The target was the bacterial ribonuclease VapC: MIVVDTNVLVRLLVDDPGSGEQVRTARTRVKHAKQVFVPQVVQAETVWVLESAYGLDKTTIISILEHLARNQAFVLQHEASHQKALSAYRKGSADFADYLIWAQCEAAGHPLLTFDRRLARTAGVIGLGP

The starting binder was a nanobody of 121 residues: QVQLQESGGGLVQPGGSLRLSCAASGRTFSFFSMSWFRQAPGKEREFVAVALPSGGRTFYADSVQGRFTVSRDDAKNTVYLQMNSLKPEDTAVYYCAIGLAGLWDIPPDYWGQGTQVTVSA

Here is the predicted structure of the unmutated complex.
């Protein structure tokens, strides 16, 4: 089992028309290791990169996150929090990273404070207003 | 629920042609790889071909290169396999599969039920 950072994971998810040496090397290493551990911070940052750098819409992002959770090649750090955050992300309008923070706070039994009105709609979250 | 349904299999003579289709439902897969695998009796399931998204590249197993062509129609959420110059060795159950775009050579998440292709004199 190997661990990937965000840059590696994004390169593996997005086909590079030029087929760079880095992509071929990463693919070979993933096949050899058979499993890839994805830290939760990498899960959050990957979504941000796919949205901001690649312009993928929310429906596509949700599909990618679902596939990462189902694919036997991936082992997600805090998988229960990932699933909870994804469920809230489908329904809400805050960023995926915010729902990961919320899911971790819920698992720890701690209230989450936020200035974000979108996130404050989530159960157990305390909105602070402007 | 995601469902994959193959069609177009059958009995064909050596040198003949078949076109397989696989319609995906339950979700759009325009960002995902769509691929074909096959399993002959007593053998492990093996990769046949993959179509990557966004006018992306196709890849083939050496055993079918030049004879098979994979294509996709994202508007119909469908992948096709055109099989020409068929040989008895191509006899197998053919499965369509869906996986992440950059990871087509890692086991896919979604599989169809399969369609039988038989090549015999």
């Amino acid at each position: 089992m190997i661990v990937v950072d965000t840059n590696v994971l994004v390169r593996l998810l997005v086909d590079d028309p030029g087929s760079g040496e880095q992509v071929r090397t990463a693919r070979t290493r993933v096949k050899h290791a058979k499993q890839v551990f994805v830290p939760q911070v990498v899960q959050a940052e990957t979504v941000w990169v796919l949205e901001s750098a690649y312009g993928l819409d929310k429906t596509t992002i949700i599909s990618i996150l679902e596939h990462l959770a189902r694919n036997q090649a991936f082992v997600l750090q805090h998988e229960a929090s990932h699933q909870k955050a994804l469920s809230a992300y489908r329904k809400g309008s805050a960023d995926f990273a915010d729902y990961l923070i919320w899911a971790q706070c819920e698992a720890a039994g701690h209230p989450l404070l936020t200035f974000d009105r979108r996130l404050a709609r989530t159960a157990g979250v305390i909105g602070l207003g402007p | 629920q995601v469902q994959l349904q193959e069609s177009g299999g059958g009995l064909v003579q050596p040198g003949g042609s078949l076109r397989l289709s696989c319609a995906a439902s339950g979700r759009t897969f325009s960002f995902f790889s769509m691929s074909w695998f096959r399993q002959a009796p007593g053998k492990e399931r093996e990769f046949v071909a993959v179509a990557l998204p966004s006018g992306g590249r196709t890849f083939y197993a050496d055993s079918v290169q030049g004879r098979f062509t994979v294509s996709r129609d994202d508007a119909k959420n469908t992948v096709y396999l055109q099989m020409n110059s068929l040989k008895p060795e191509d006899t197998a159950v053919y499965y369509c599969a869906i996986g992440l775009a950059g990871l087509w050579d890692i086991p896919p998440d979604y599989w169809g039920q399969g369609t039988q292709v038989t090549v015999s004199a």

The site lay across helices and loops of VapC, where the target's L12, L13, V14, I64 and F74 offered a greasy surface bordered by the polar D15, R27, S63, H67 and N71. The nanobody approached mainly with its CDR1 and CDR3 loops. All structures and binding outcomes here were predicted by a model, and none was measured.

Numbering runs sequentially along each chain, without an antibody scheme. Every mutation was in the binder and was made on the reference, meaning the best design up to that point.

The first design was F32Y+A101F. In CDR1, F32 rested against the target's S63, I64 and H67, while A101 in CDR3 only grazed its L13. The prediction was that with both mutations the binder would bind worse. The model could not place it reliably. Both side chains grew, so crowding was plausible, but neither could be singled out.

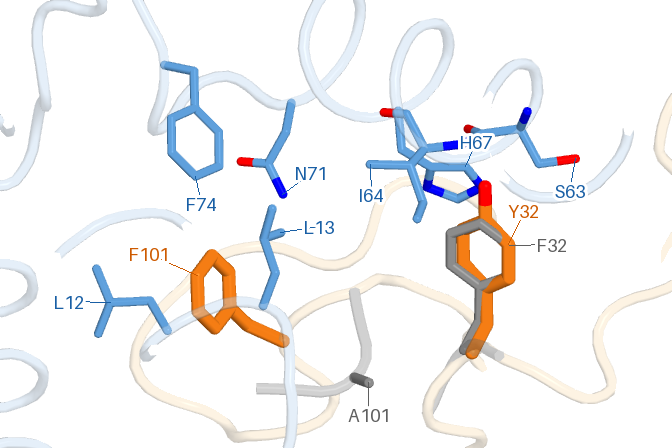
F32Y+A101F laid onto the reference pose near target L13, S63, I64 and H67, with old side chains gray, new ones orange and target residues blue. In every panel, a dashed line is a polar contact in that particular model; the text counts only contacts that most of the models share.

Next came F31V+D109L. F31 in CDR1 touched the target's V14, L56, T60 and I64, and D109 in CDR3 lay against R70 and hydrogen-bonded to H67 and the N71 backbone. The binder bearing this pair outperformed the reference in the prediction and replaced it.

V31 only brushed the target's L56 and T60, while L109 settled against E66, H67 and R70. Elsewhere, binder A101 gained a backbone hydrogen bond to target L13, and binder Y110 lost its hold on target R70. A smaller residue at 31 may have let the loops seat differently, or leucine may have been cheaper to bury than aspartate. The credit could not be divided.

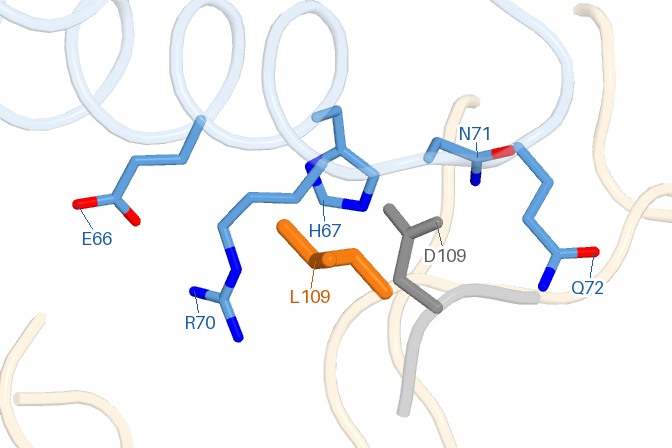
D109L beside target E66, H67, R70 and N71.

In F32Y+G102I, F32 had been touching the target's T60, S63, I64 and H67, and G102 in CDR3 had been hydrogen-bonding through its backbone to L12, D15 and R27. Honestly, the computed result looked like a big step backward. No dependable pose emerged. A backbone held so close to the target may have left no room for isoleucine, though the tyrosine could also have contributed.

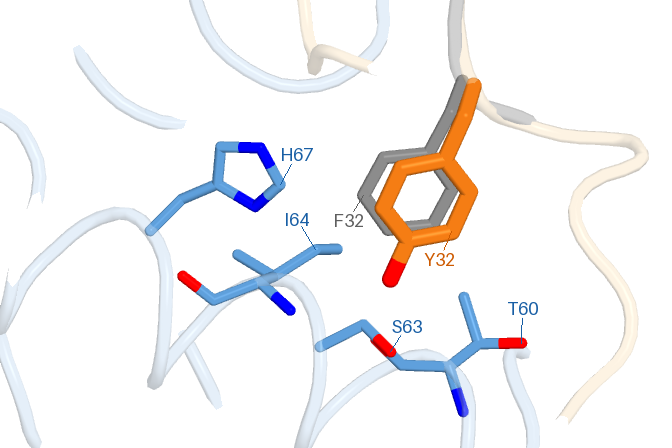
F32Y laid onto the reference pose by target T60, S63, I64 and H67.

G102Q changed that glycine alone, at its backbone contacts with the target's L12, D15 and R27. Relative to the reference, it was predicted to bind far worse. The model found no convincing arrangement. Glutamine has the same backbone bonding groups, so the likely problem was its bulk, or a turn that only glycine makes easily.

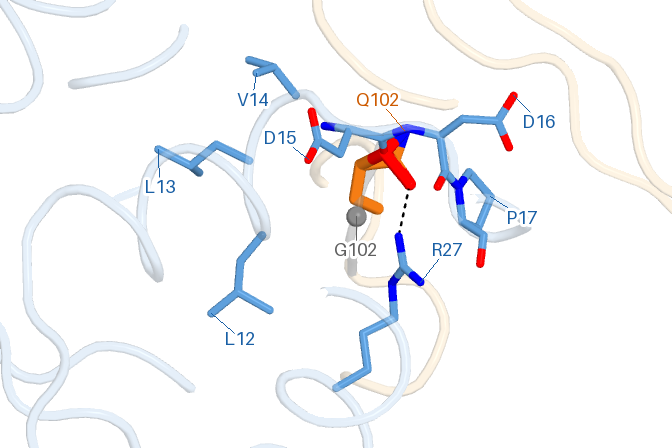
G102Q among target L12, D15, P17 and R27.

L52F+Y110K altered a CDR2 leucine that touched the target's P17 and a CDR3 tyrosine that leaned on H67 and hydrogen-bonded to E66. Against the target, this variant showed a large loss in predicted affinity. Its position was uncertain. Lysine might have paired with the target's E66, but losing the tyrosine ring or enlarging residue 52 apparently mattered more.

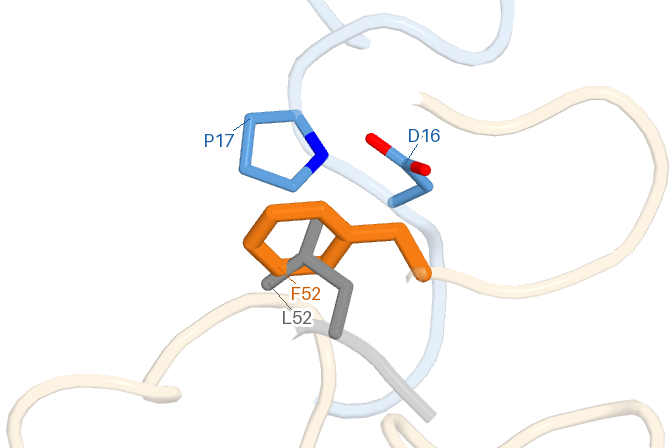
L52F next to target D16 and P17.

P107E replaced a CDR3 proline whose backbone hydrogen-bonded to the target's N71. With this mutation, the binder was expected to bind about equally well, and the reference stayed. E107 kept the bond and added contact with the target's N71 and Q72. Binder R57 gained a salt bridge to target D15, while binder A101 lost its bond to target L13. The swap was probably tolerated because the bond at 107 did not depend on the side chain.

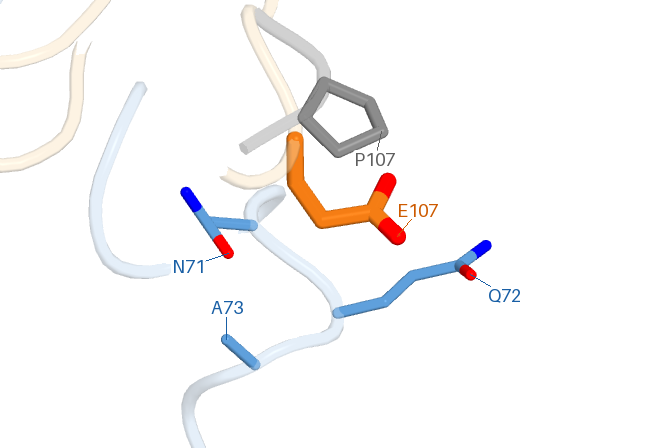
P107E beside target N71, Q72 and A73.

L52S+G102L changed the leucine against the target's P17 and the glycine bonded to its L12, D15 and R27. The modelled binder underperformed the reference by a wide margin and had no well-defined pose. That fitted a need for glycine at 102, leaving the serine's effect unknown.

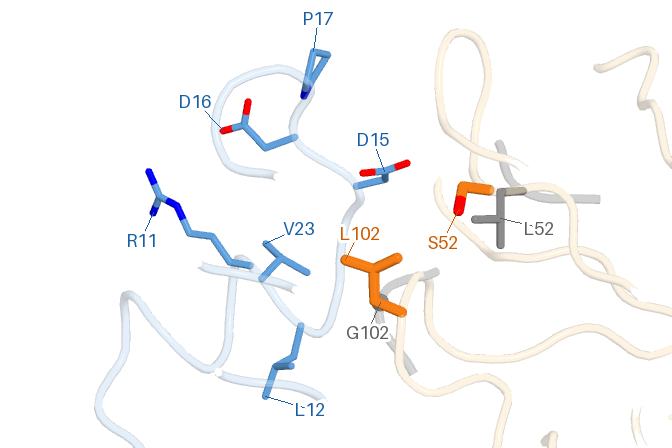
L52S+G102L near target L12, D15, P17 and V23.

F32Y+L52S combined mutations at the ring lying along the target's T60, S63, I64 and H67 and at the leucine touching its P17. Frankly, the prediction looked like a major setback. The complex could not be modelled with confidence. Both mutations made an oily contact more polar, and either could have been responsible.

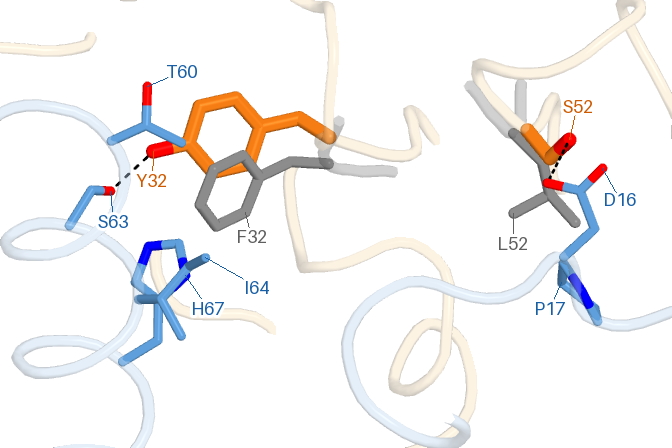
F32Y+L52S with target P17, T60, S63, I64 and H67.

L100Y changed a CDR3 leucine nestled against the target's L13, H67 and F74. Compared with the reference, it was predicted to bind far better, and it became the new reference.

Y100 kept those neighbors, reached the target's I64 and hydrogen-bonded to H67. The pose shifted too. Binder V31 and F32 now met target V14, and V31 formed a backbone hydrogen bond with target D15, while the binder's R27 gave up its salt bridge to target E66. Tyrosine plausibly suited this pocket because it offered a ring to the greasy walls and a hydroxyl to the histidine.

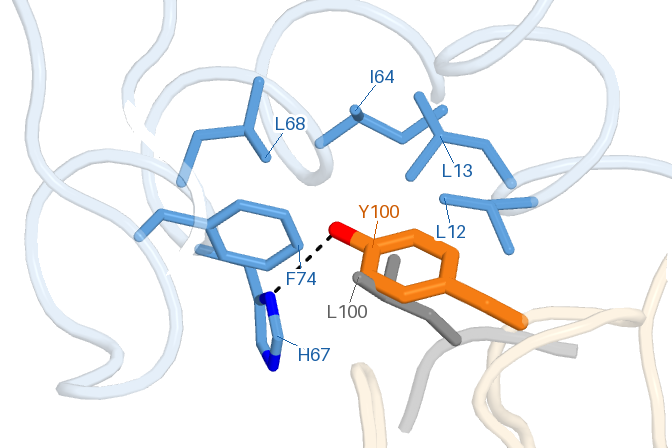
L100Y among target L13, I64, H67 and F74.

Y100F removed just the hydroxyl from the tyrosine that touched the target's L13, I64 and F74 and bonded to H67. The computed outcome was a steep loss in affinity, with no trustworthy pose. This suggested that the hydroxyl mattered, although the contacts did not explain why leucine had supported a pose and phenylalanine did not.

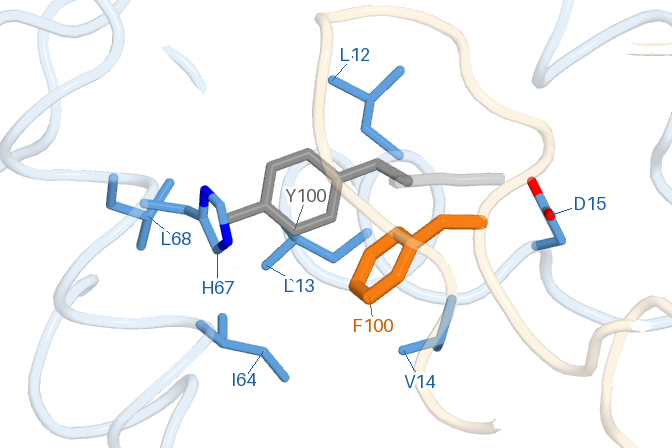
Y100F near target L13, I64, H67 and L68.

R27Q+Y100W changed the same pocket tyrosine along with the binder's R27 in CDR1, which by then touched the target's T59 and formed a salt bridge with D57. With these mutations, binding was expected to be much worse. The model settled on no clear placement. Tryptophan may have been too large, and glutamine could not keep the charge pair, but their effects were inseparable.

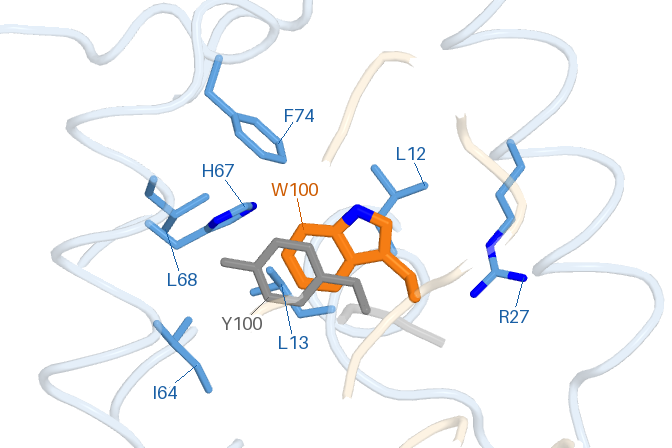
Y100W near target L13, I64, H67 and F74.

Y100E put an acid where the tyrosine had sat among the target's L13, I64, H67 and F74. This binder fell far short of the reference in the prediction and could not be positioned reliably. Glutamate can hydrogen-bond to histidine, but burying its charge among oily side chains was probably too costly.

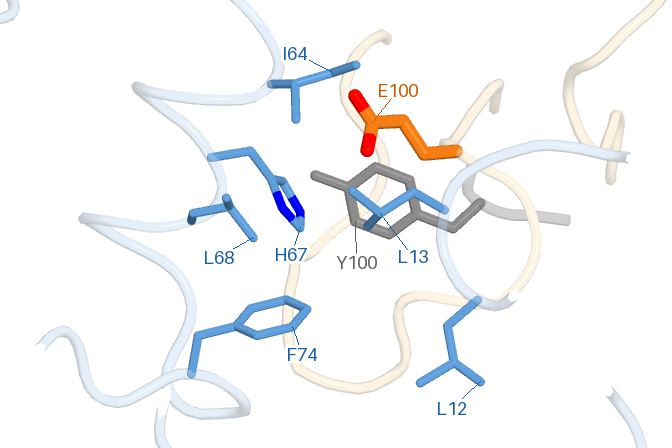
Y100E laid onto the reference pose among target L13, I64, H67 and F74.

Y100I+L109D swapped out the tyrosine bonded to the target's H67 and restored aspartate where L109 had been touching I64 and H67. Honestly, this looked like a step backward in predicted binding. I100 still touched the target's L13, H67 and F74, but lacked the I64 contact and the hydrogen bond, while D109 met N71. The pose shifted, and CDR1 lost its contacts with target V14 and D15. That reversal suggested the tyrosine had helped seat CDR1, though the aspartate may have played a part.

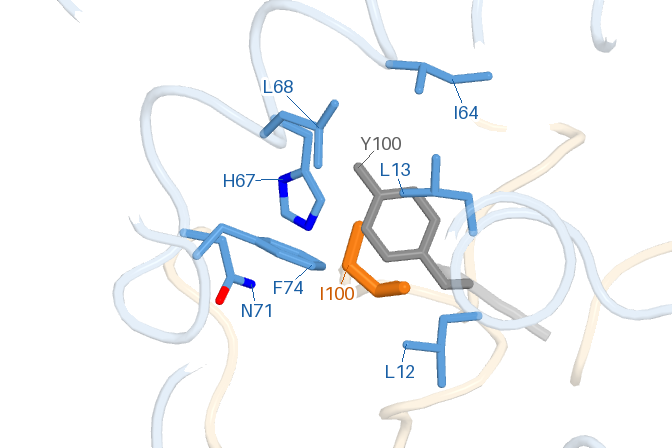
Y100I near target L13, I64, H67 and F74.

V31G removed a side chain that touched the target's V14, at a residue whose backbone bonded to D15. Relative to the reference, modelled binding was far worse, and no firm pose was found. Glycine could in principle keep the backbone bond, so the lost greasy contact or a floppier loop was the likelier cause.

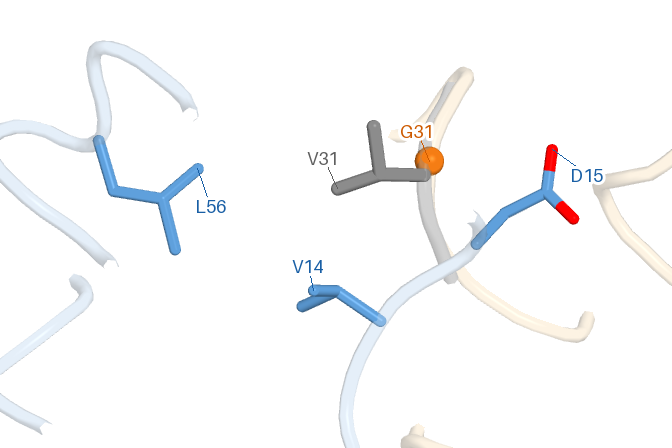
V31G laid onto the reference pose by target V14, D15 and L56.

V31G+A101G trimmed both that valine and A101, which touched the target's V14 and D15 and bonded to the L13 backbone. The result was a large drop in computed affinity, with the placement unresolved. V31G had done as much alone, so little could be learned about A101.

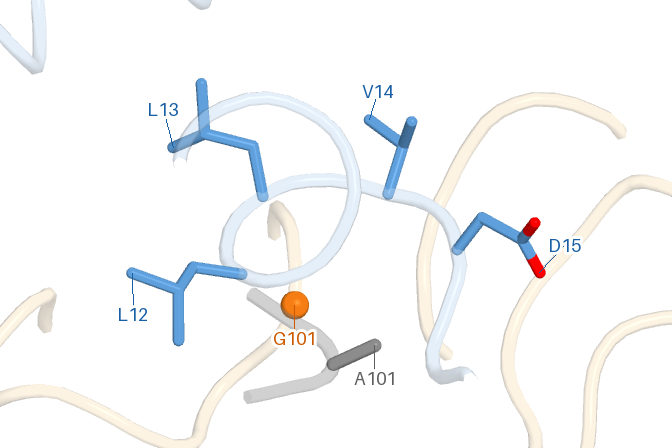
A101G beside target L12, L13, V14 and D15.

V31I+L103M lengthened the valine against the target's V14 and replaced a CDR3 leucine resting on its L12. With this pair, the binder was predicted to bind much worse, and it lacked a credible pose. Both swaps preserved hydrophobicity, so shape may have mattered, but the contacts offered no clear explanation.

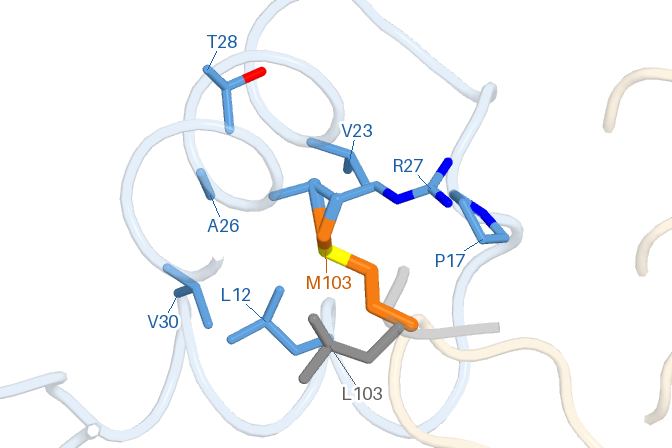
L103M near target L12, V23, R27 and V30.

G102D+Y110R changed the glycine whose backbone bonded to the target's L12 and R27, and the tyrosine that now touched and hydrogen-bonded to S63. The binder bearing both badly underperformed the reference in the model, which could not place it with any certainty. Aspartate might have attracted the target's R27, yet it fared like the other replacements for G102. The arginine's share was unknown.

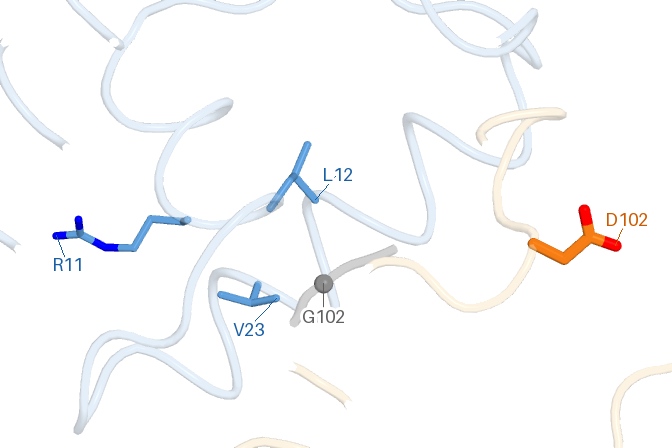
G102D laid onto the reference pose near target R11, L12 and V23.

I106L+P107E altered neighbors in CDR3, where I106 touched the target's F74 and the P107 backbone now bonded to H67. The predicted result looked like an improvement, and this design became the reference.

L106 reached the target's H67 and A73 as well as F74, E107 kept the backbone bond, and binder F32 gained contact with target L56. Leucine branches farther from the backbone than isoleucine and may have fitted this patch better. P107E had been neutral alone, which pointed toward I106L, but that comparison came before the pose shift caused by L100Y.

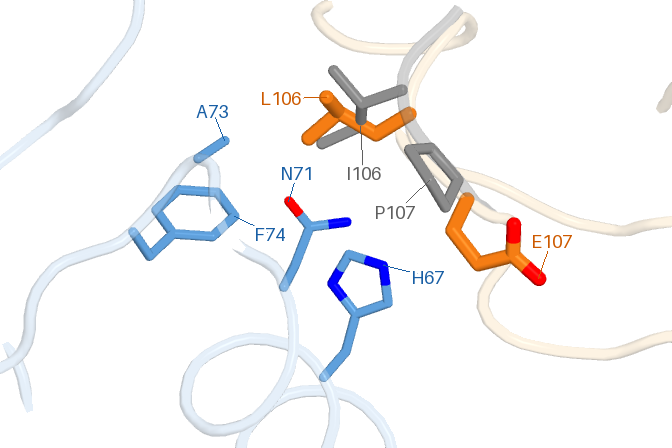
I106L+P107E beside target H67, N71, A73 and F74.

That design, F31V+L100Y+I106L+P107E+D109L, was the best overall, with a confidently modelled interface and far better predicted binding than the start: QVQLQESGGGLVQPGGSLRLSCAASGRTFSVFSMSWFRQAPGKEREFVAVALPSGGRTFYADSVQGRFTVSRDDAKNTVYLQMNSLKPEDTAVYYCAIGYAGLWDLEPLYWGQGTQVTVSA

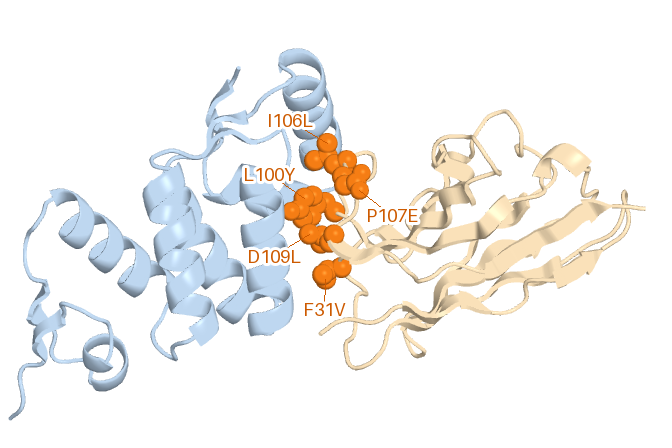
The final complex, with the target pale blue, the binder pale orange and side chains that differ from the start as orange spheres.

For this target, the predictions favored a CDR3 built around tyrosine at 100, filling the pocket of target L13, I64, H67 and F74 and hydrogen-bonding to H67. They favored a close backbone fit of binder residues 101 to 103 against target L12 and L13, with glycine at 102. Greasy side chains carried much of the rest: V31 and F32 by target V14, L103 on L12, and L106 and L109 near H67. Around the edges, the binder's R27 paired with target D57, its D105 with target R27 and K31, and its Y110 with target S63. Position 107 accepted proline or glutamate.

The clearest things to avoid were a side chain at 102, glycine at 31, and phenylalanine or glutamate at 100. Tyrosine at 32 and replacements at 52 and 110 appeared only in designs predicted to bind worse, but always alongside another mutation, so the case against them was weaker.